# Side-chain replacements in a minibinder against an SH3b domain-containing protein

The target was an SH3b domain-containing protein from Rhodobacterales.

Target sequence: MQLTTRFAALLFVLSGVSSPALASEACEVVATVAGAASVPLHAEPDESSDLLYLVPVGDIVLYPQQDMAPAQSESWLWVRHDRTQRDIWQSGIAGWLRVENVTDCG

Starting binder sequence: QLRSIALAFPRKGKPSAVLEFTVPPGASKEEIRRAIDEAAAKAGDVDPAQIERAFQKLVDYLDQNPDELRVVAYFDKNGNVRFLENLQ

Co-folded model of the target and the binder:
């Protein structure tokens, strides 16, 4: 079954490349205020929406979040954040960060 | 054992101000208020009325939850102070 070997390799490559708009990138969280240690992760793309977590500056988040349902905002990114930072590709909760709090995607 | 406290304040037209500080066991209300005021001055543009509301709720919460070493508060969309649950 020659297709199974090439299929397995192609699936890995296609999963990583074939959907660039759906592929997540690792991005670094940064503060917009000097000295701030964390930034708010919100339930909606709105500063008045519920806080889900405070994400430490320097943590890695994944963007774009693969299961996006809401419309994108010019000022907000739908990301996933793993609290332990040890399993970022497999674990975490999704929420909204402001675009200026995310840098170095890729 | 120090307690880690964070308060998230919405600001008009700006990202929320997240005030972070620690308090020792037995910190007085005055020490907690001073820590909030110092952090708010550093962040800038924090509404004094929200500072007062957050302060009152935080003091009550700390008294009712003496074993919580990490406390995070924010304002919900109705302007009520809430505390994050399920922190480690």
């Amino acid at each position: 079954m020659q297709l199974t070997t090439r299929f397995a390799a192609l699936l890995f490559v296609l999963s990583g490349v074939s959907s660039p708009a759906l592929a997540s990138e690792a991005c670094e969280v940064v503060a917009t205020v000097a000295g701030a240690a964390s930034v708010p992760l919100h339930a909606e793309p709105d500063e008045s929406s519920d806080l889900l977590y405070l994400v430490p500056v320097g943590d890695i988040v994944l963007y774009p979040q693969q299961d996006m349902a809401p419309a994108q905002s010019e000022s907000w990114l739908w990301v996933r954040h793993d609290r332990t930072q040890r399993d970022i590709w497999q674990s975490g909760i999704a929420g909204w960060l402001r675009v200026e709090n995310v840098t170095d995607c890729g | 054992q120090l307690r880690s406290i964070a308060l998230a304040f919405p600001r008009k037209g700006k990202p929320s101000a997240v005030l972070e500080f620690t308090v020792p066991p037995g910190a007085s209300k005055e020490e907690i208020r001073r820590a909030i005021d110092e952090a708010a001055a550093k962040a800038g543009d924090v509404d004094p009325a929200q500072i007062e509301r957050a302060f009152q709720k935080l003091v009550d919460y700390l008294d009712q939850n003496p074993d919580e070493l990490r406390v995070v508060a924010y304002f919900d969309k109705n302007g009520n102070v809430r505390f994050l649950e399920n922190l480690q």

All structures and outcomes came from a structure prediction model and its scoring of the interface, and none was confirmed by experiment.

## 1. D76H

D76H reduced predicted binding relative to the starting design, which remained the reference. Binder Asp76, in the third strand, had made only marginal contact with target Ser48 and Asp50, yet with histidine the binder could not be placed reliably. Such light contacts did not explain the loss.

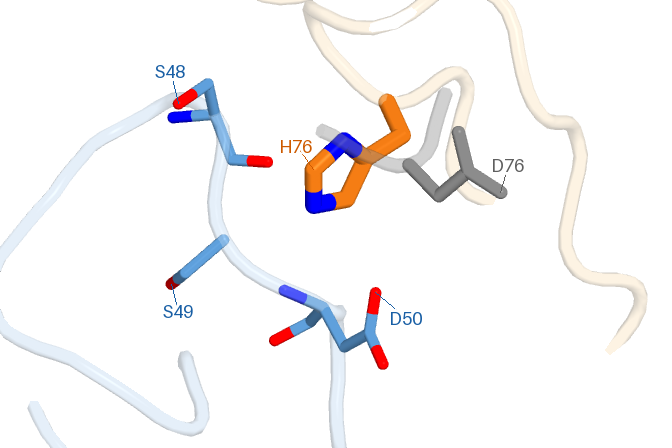
D76H overlaid on the reference pose near target Ser48, Ser49 and Asp50, with the old side chain gray, the new one orange and target residues blue. The close-ups each come from a single predicted structure, whose polar contacts are dashed; the text follows the consensus of the predictions, so the two can differ.

## 2. E20L

The E20L variant was less likely to bind, by the model, and was dropped. From the second strand, binder Glu20 had rested against target Ala37 and formed hydrogen bonds to the Ala37 backbone and to Ser38. A leucine side chain cannot form these bonds, which probably explained why the variant had no well-defined binding mode.

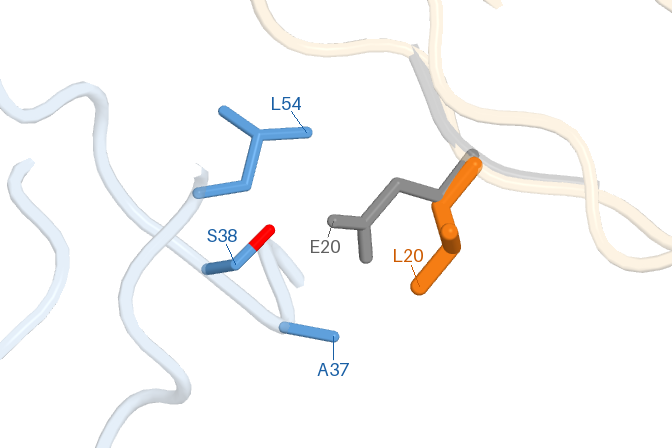
E20L overlaid on the reference pose, with target Ala37, Ser38 and Leu54.

## 3. K42R

K42R improved predicted binding, and this variant became the reference. Lys42, in the binder's first helix, had grazed target Ala34, whereas arginine grazed both Ala34 and Gly35. The charge was unchanged, so the larger side chain may have covered this small-residue loop better, although the contacts remained light.

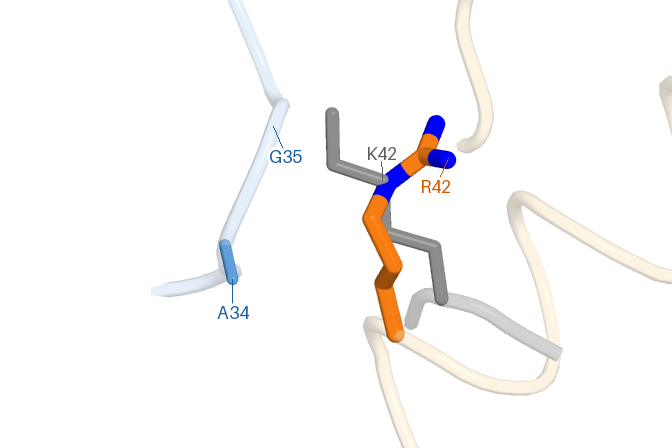
K42R beside target Ala34 and Gly35.

## 4. V18W/E20K/V72L/K77R

V18W/E20K/V72L/K77R produced a large predicted loss and was discarded. In the reference, binder strand residues Val18 and Val72 lay against target Leu54, with Val18 also meeting Pro40. Binder Glu20 bonded to target Ala37 and Ser38, and loop residue Lys77 formed a salt bridge with target Glu44.

The variant gave no dependable complex. Lysine at position 20 removed a hydrogen-bond acceptor, and larger side chains may have crowded the nonpolar patch, but these effects could not be separated.

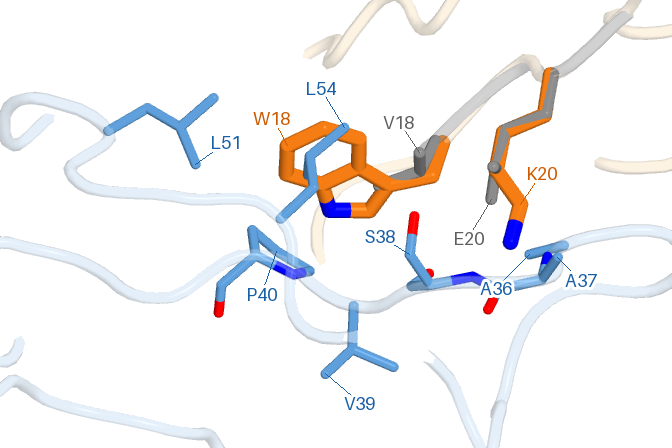
V18W and E20K superimposed on the reference pose, with target residues including Ala37, Ser38, Pro40 and Leu54.

## 5. E68R

E68R was inferior by the score and was not retained. Glu68, in a binder loop, had no persistent contact with the target, yet the variant's placement was uncertain. The charge reversal may have acted indirectly, but the contacts offered no explanation.

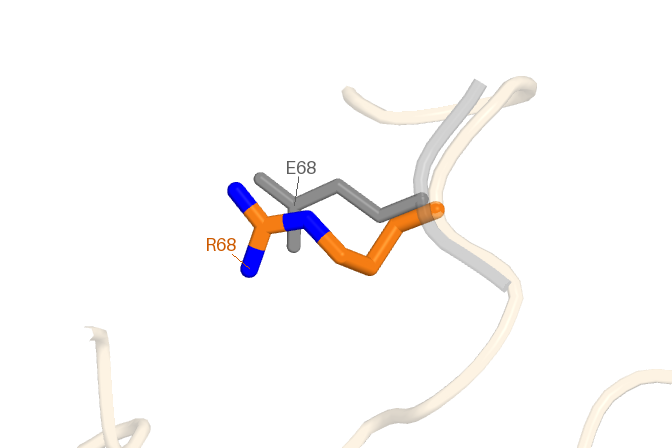
E68R, with no target residue near enough to be shown.

## 6. K77P

K77P was predicted to impair binding, so lysine was kept. Proline could not reproduce the salt bridge from binder Lys77 to target Glu44, and the model found no reliable arrangement of the two chains. Because proline also restricts the backbone and lacks an amide hydrogen, an altered loop shape was another possible cause.

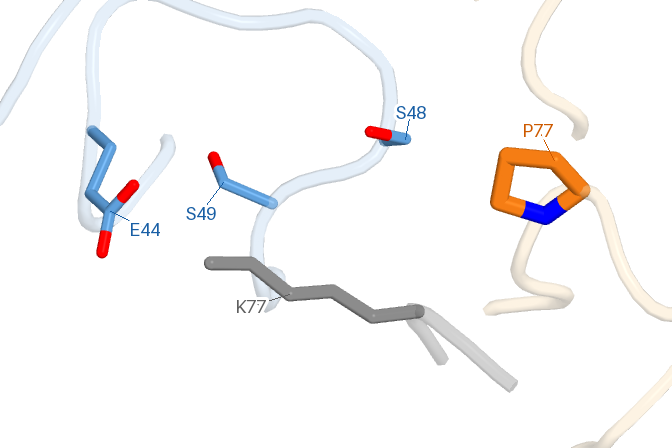
K77P overlaid on the reference pose near target Glu44, Ser48 and Ser49.

## 7. S16Y/E20W

With S16Y/E20W, predicted binding was greatly reduced, and the reference stood. Binder loop residue Ser16 had been hydrogen-bonded to target Glu47, and binder Glu20 to target Ala37 and Ser38. The variant could not be docked with confidence. Bulky aromatic rings probably suited these close polar contacts poorly, although the share of each replacement was unknown.

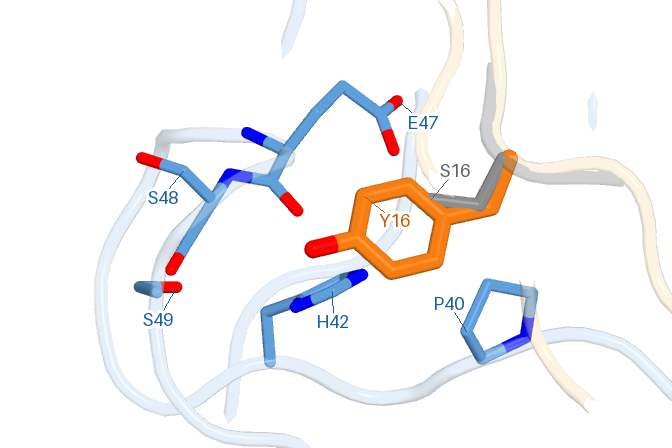
S16Y superimposed on the reference pose, with target residues including Pro40, His42 and Glu47.

## 8. A8Y/K77L

By the model, A8Y/K77L was far less likely to bind, and it was set aside. Ala8, in the binder's first strand, had just reached target Leu51, while binder Lys77 had paired with target Glu44. The variant's position on the target was unresolved. Tyrosine may have been too large for the space beside Leu51, and leucine could not form the ion pair, so either could have contributed.

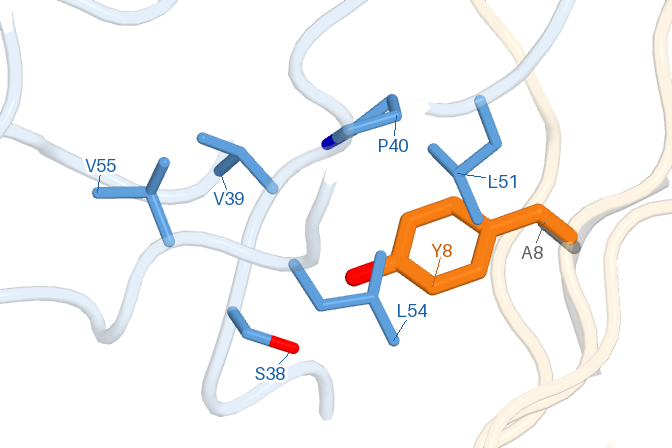
A8Y overlaid on the reference pose, with target residues including Pro40, Leu51 and Leu54.

## 9. P10R/K77N

P10R/K77N was markedly inferior by the score, and neither replacement was kept. Binder loop residue Pro10 had lightly touched target Glu47, and binder Lys77 had supplied the charge opposite target Glu44. Although arginine could in principle pair with Glu47, no trustworthy complex emerged. Removing proline may have loosened its loop, but that could not be distinguished from the effect of Asn77.

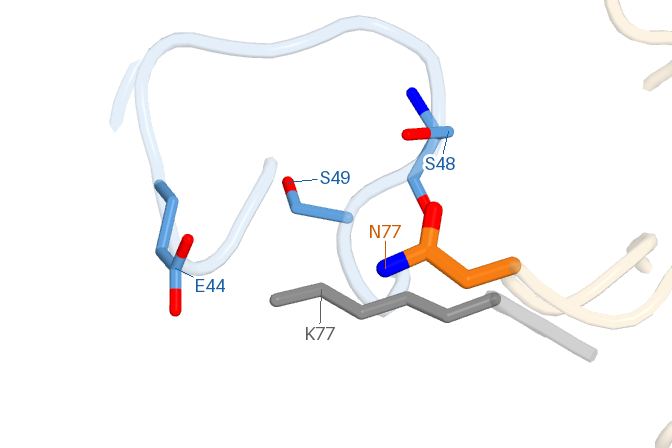
K77N superimposed on the reference pose near target Glu44, Ser48 and Ser49.

## 10. L87P

L87P gave a predicted gain and joined K42R in the reference. Leu87, in the binder's C-terminal loop, had made no lasting target contact, whereas proline brushed target Tyr53. Elsewhere, binder Pro10 settled against target Glu47, and binder Arg70 lost a hydrogen bond to Tyr53. Proline may have stiffened the tail, but these mixed contact changes did not clearly account for the gain.

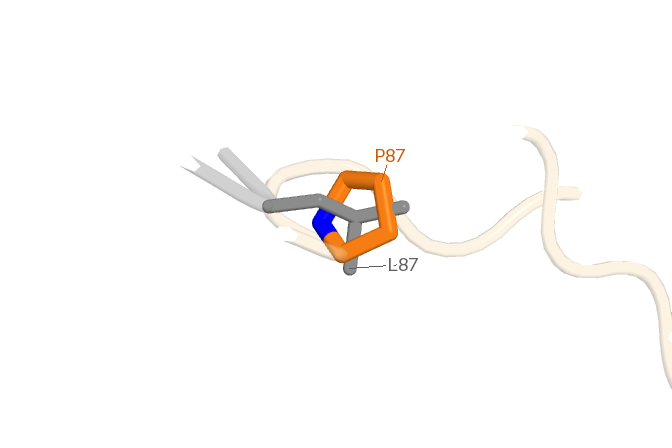
L87P, with no target residue within drawing distance.

## 11. Y74W/N80D

Y74W/N80D was superior by the score, and both replacements were carried forward. In the third strand, binder Tyr74 had lain against target Asp50 and Leu51. Tryptophan kept those contacts and extended to Ser49. Binder position 80, in the fourth strand, had no consistent target contact before or after, and the packing of binder Pro10 against target Glu47 was lost. The broader indole ring was a plausible source of the gain, but it was not tested alone.

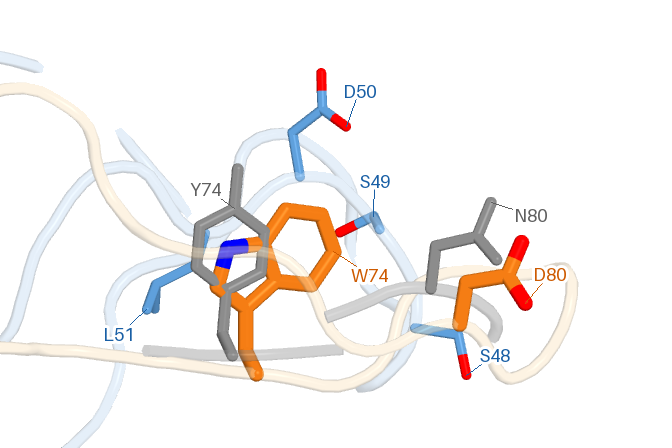
Y74W and N80D, with target Ser48, Ser49, Asp50 and Leu51.

## 12. A17G/A43H/F75R/K77Q

A17G/A43H/F75R/K77Q reduced predicted binding and was not adopted. Glycine removed the contact between binder strand residue Ala17 and target Val33, while His43 in the first helix met Val33 more fully than alanine had. Binder Arg75 lost the faint contacts of Phe75 with target Glu47 and Ser48. Binder Lys77, which in this reference lay against Ser48 and shared a backbone hydrogen bond with it, gave way to a glutamine that only skimmed it.

Binder Asn86 and Gln88 gained backbone hydrogen bonds to target Arg83. These apparently did not offset the losses, for which no single replacement could be blamed.

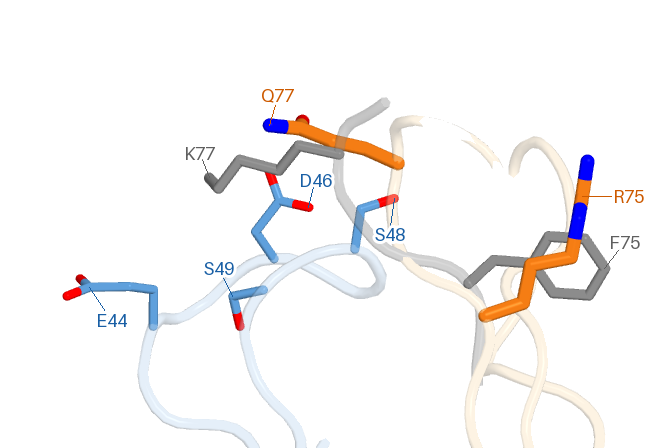
K77Q and F75R near target Glu44, Asp46, Ser48 and Ser49.

## 13. R11Q/E20N/F75L/K77R

R11Q/E20N/F75L/K77R was predicted to impair binding severely and was rejected. Binder Arg11 had been at the fringe of target Thr32 and Val33, and binder Phe75 at that of Glu47 and Ser48. The firmer contacts had come from binder Glu20, with Ala37 and Ser38, and Lys77, with Ser48. The variant had no assured orientation. Asparagine, shorter than glutamate and neutral, may have failed to sustain the hydrogen bonds at position 20, though the other replacements could also have mattered.

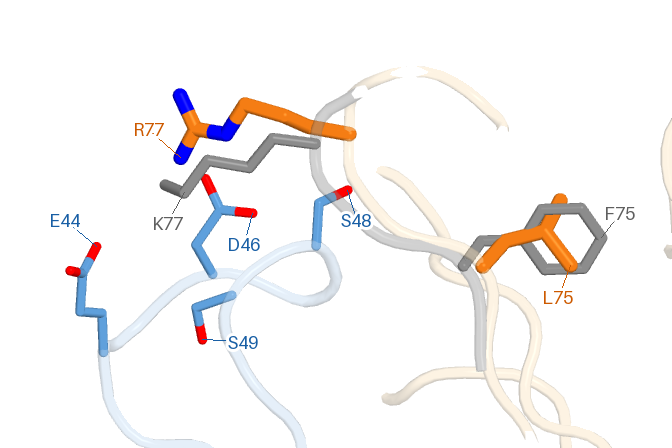
K77R and F75L overlaid on the reference pose near target Glu44, Asp46, Ser48 and Ser49.

## 14. R42N

R42N caused a large predicted loss, and arginine stayed in the reference. Both side chains made only glancing contact with target Ala34, but elsewhere binder Leu84 lost its packing against target Tyr53. Asparagine is short, polar and poorly suited to helices, so it may have shifted how the binder sat. The local contacts did not explain the size of the effect.

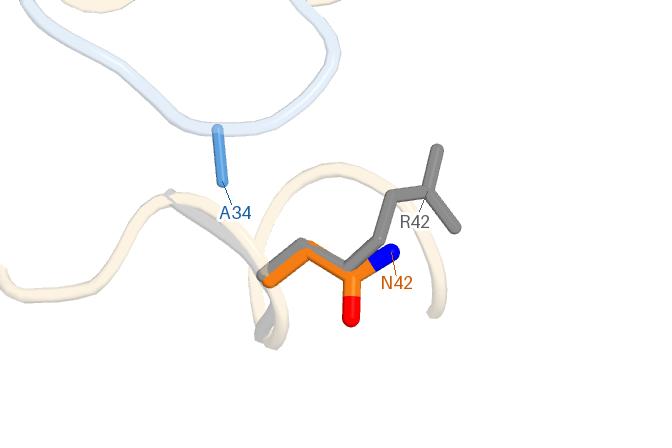
R42N beside target Ala34.

## 15. E20R

The E20R variant was much less likely to bind, by the model, and was discarded. Binder Glu20 had hydrogen-bonded to the backbone of target Ala37 and Ser38 and to the Ser38 side chain. With arginine, the binder could not be reliably positioned. Together with E20L, this suggested that the target loop favored a carboxylate acceptor, which neither a hydrocarbon nor a cationic donor could replace.

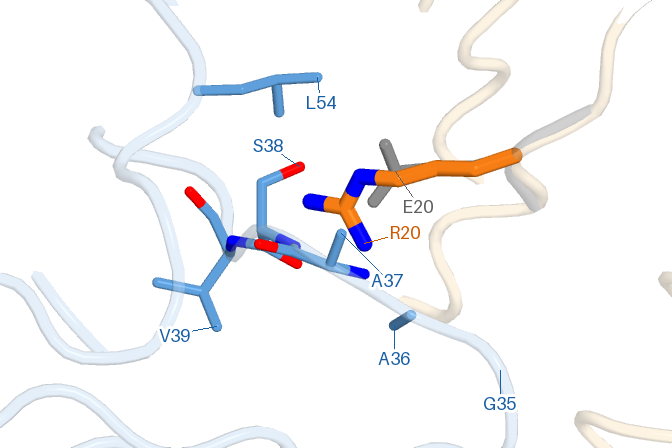
E20R superimposed on the reference pose, with target residues including Ala36, Ala37 and Ser38.

## 16. R11I/R42L/K77H/Q88T

R11I/R42L/K77H/Q88T was predicted to improve binding and became the reference. Binder Leu42 sat against target Ala34 and Gly35, where arginine had only grazed Ala34. Binder His77 kept contact with target Ser48 without the earlier backbone hydrogen bond. At the binder's terminus, Thr88 formed a backbone hydrogen bond to target Arg83 in place of the packing by Gln88. Binder Ile11 gave up the faint contacts of Arg11 with target Thr32 and Val33.

A better nonpolar fit at position 42 was a reasonable inference, but the gain belonged to the replacements as a set.

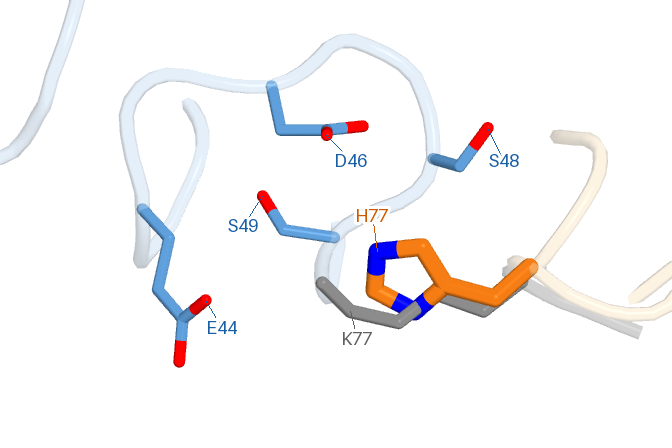
K77H near target Glu44, Asp46, Ser48 and Ser49.

## Final design and target preferences

Variant 16 was the best overall, carrying R11I/K42L/Y74W/K77H/N80D/L87P/Q88T relative to the start. It was far superior to the starting design by the score, and its interface was predicted with confidence.

Final binder sequence: QLRSIALAFPIKGKPSAVLEFTVPPGASKEEIRRAIDEAAALAGDVDPAQIERAFQKLVDYLDQNPDELRVVAWFDHNGDVRFLENPT

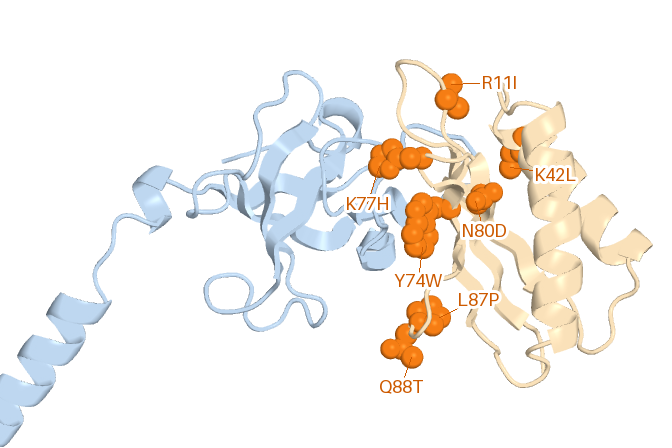
The whole final complex, with the target pale blue, the binder pale orange and side chains differing from the start shown as orange spheres.

The predictions most clearly favored glutamate at binder position 20, hydrogen-bonded to target Ala37 and Ser38. Every variant that replaced it fared worse. Compact nonpolar residues carried the strand contacts, with binder Ala17 against target Val33, Val18 against Pro40 and Val72 against Leu54. In the loops, binder Pro15 met target Thr32, Arg98 and Glu100, Gly13 made a backbone hydrogen bond to Arg98, and Leu84 met Tyr53, although these binder positions were never varied.

The favored combinations placed tryptophan at binder position 74, covering target Asp50 and Leu51 and bonding to the Ser49 backbone, and leucine at position 42 against target Ala34 and Gly35. They also included binder His77 against target Ser48 and Thr88 bonded to target Arg83. As single replacements, arginine was preferred to lysine at position 42, and proline to leucine at 87.

The predictions disfavored Asn42, Arg68, His76 and Pro77 in the binder, as well as combinations that put bulky aromatics at positions 8, 16 or 18. Having little contact with the target did not make a position safe to change.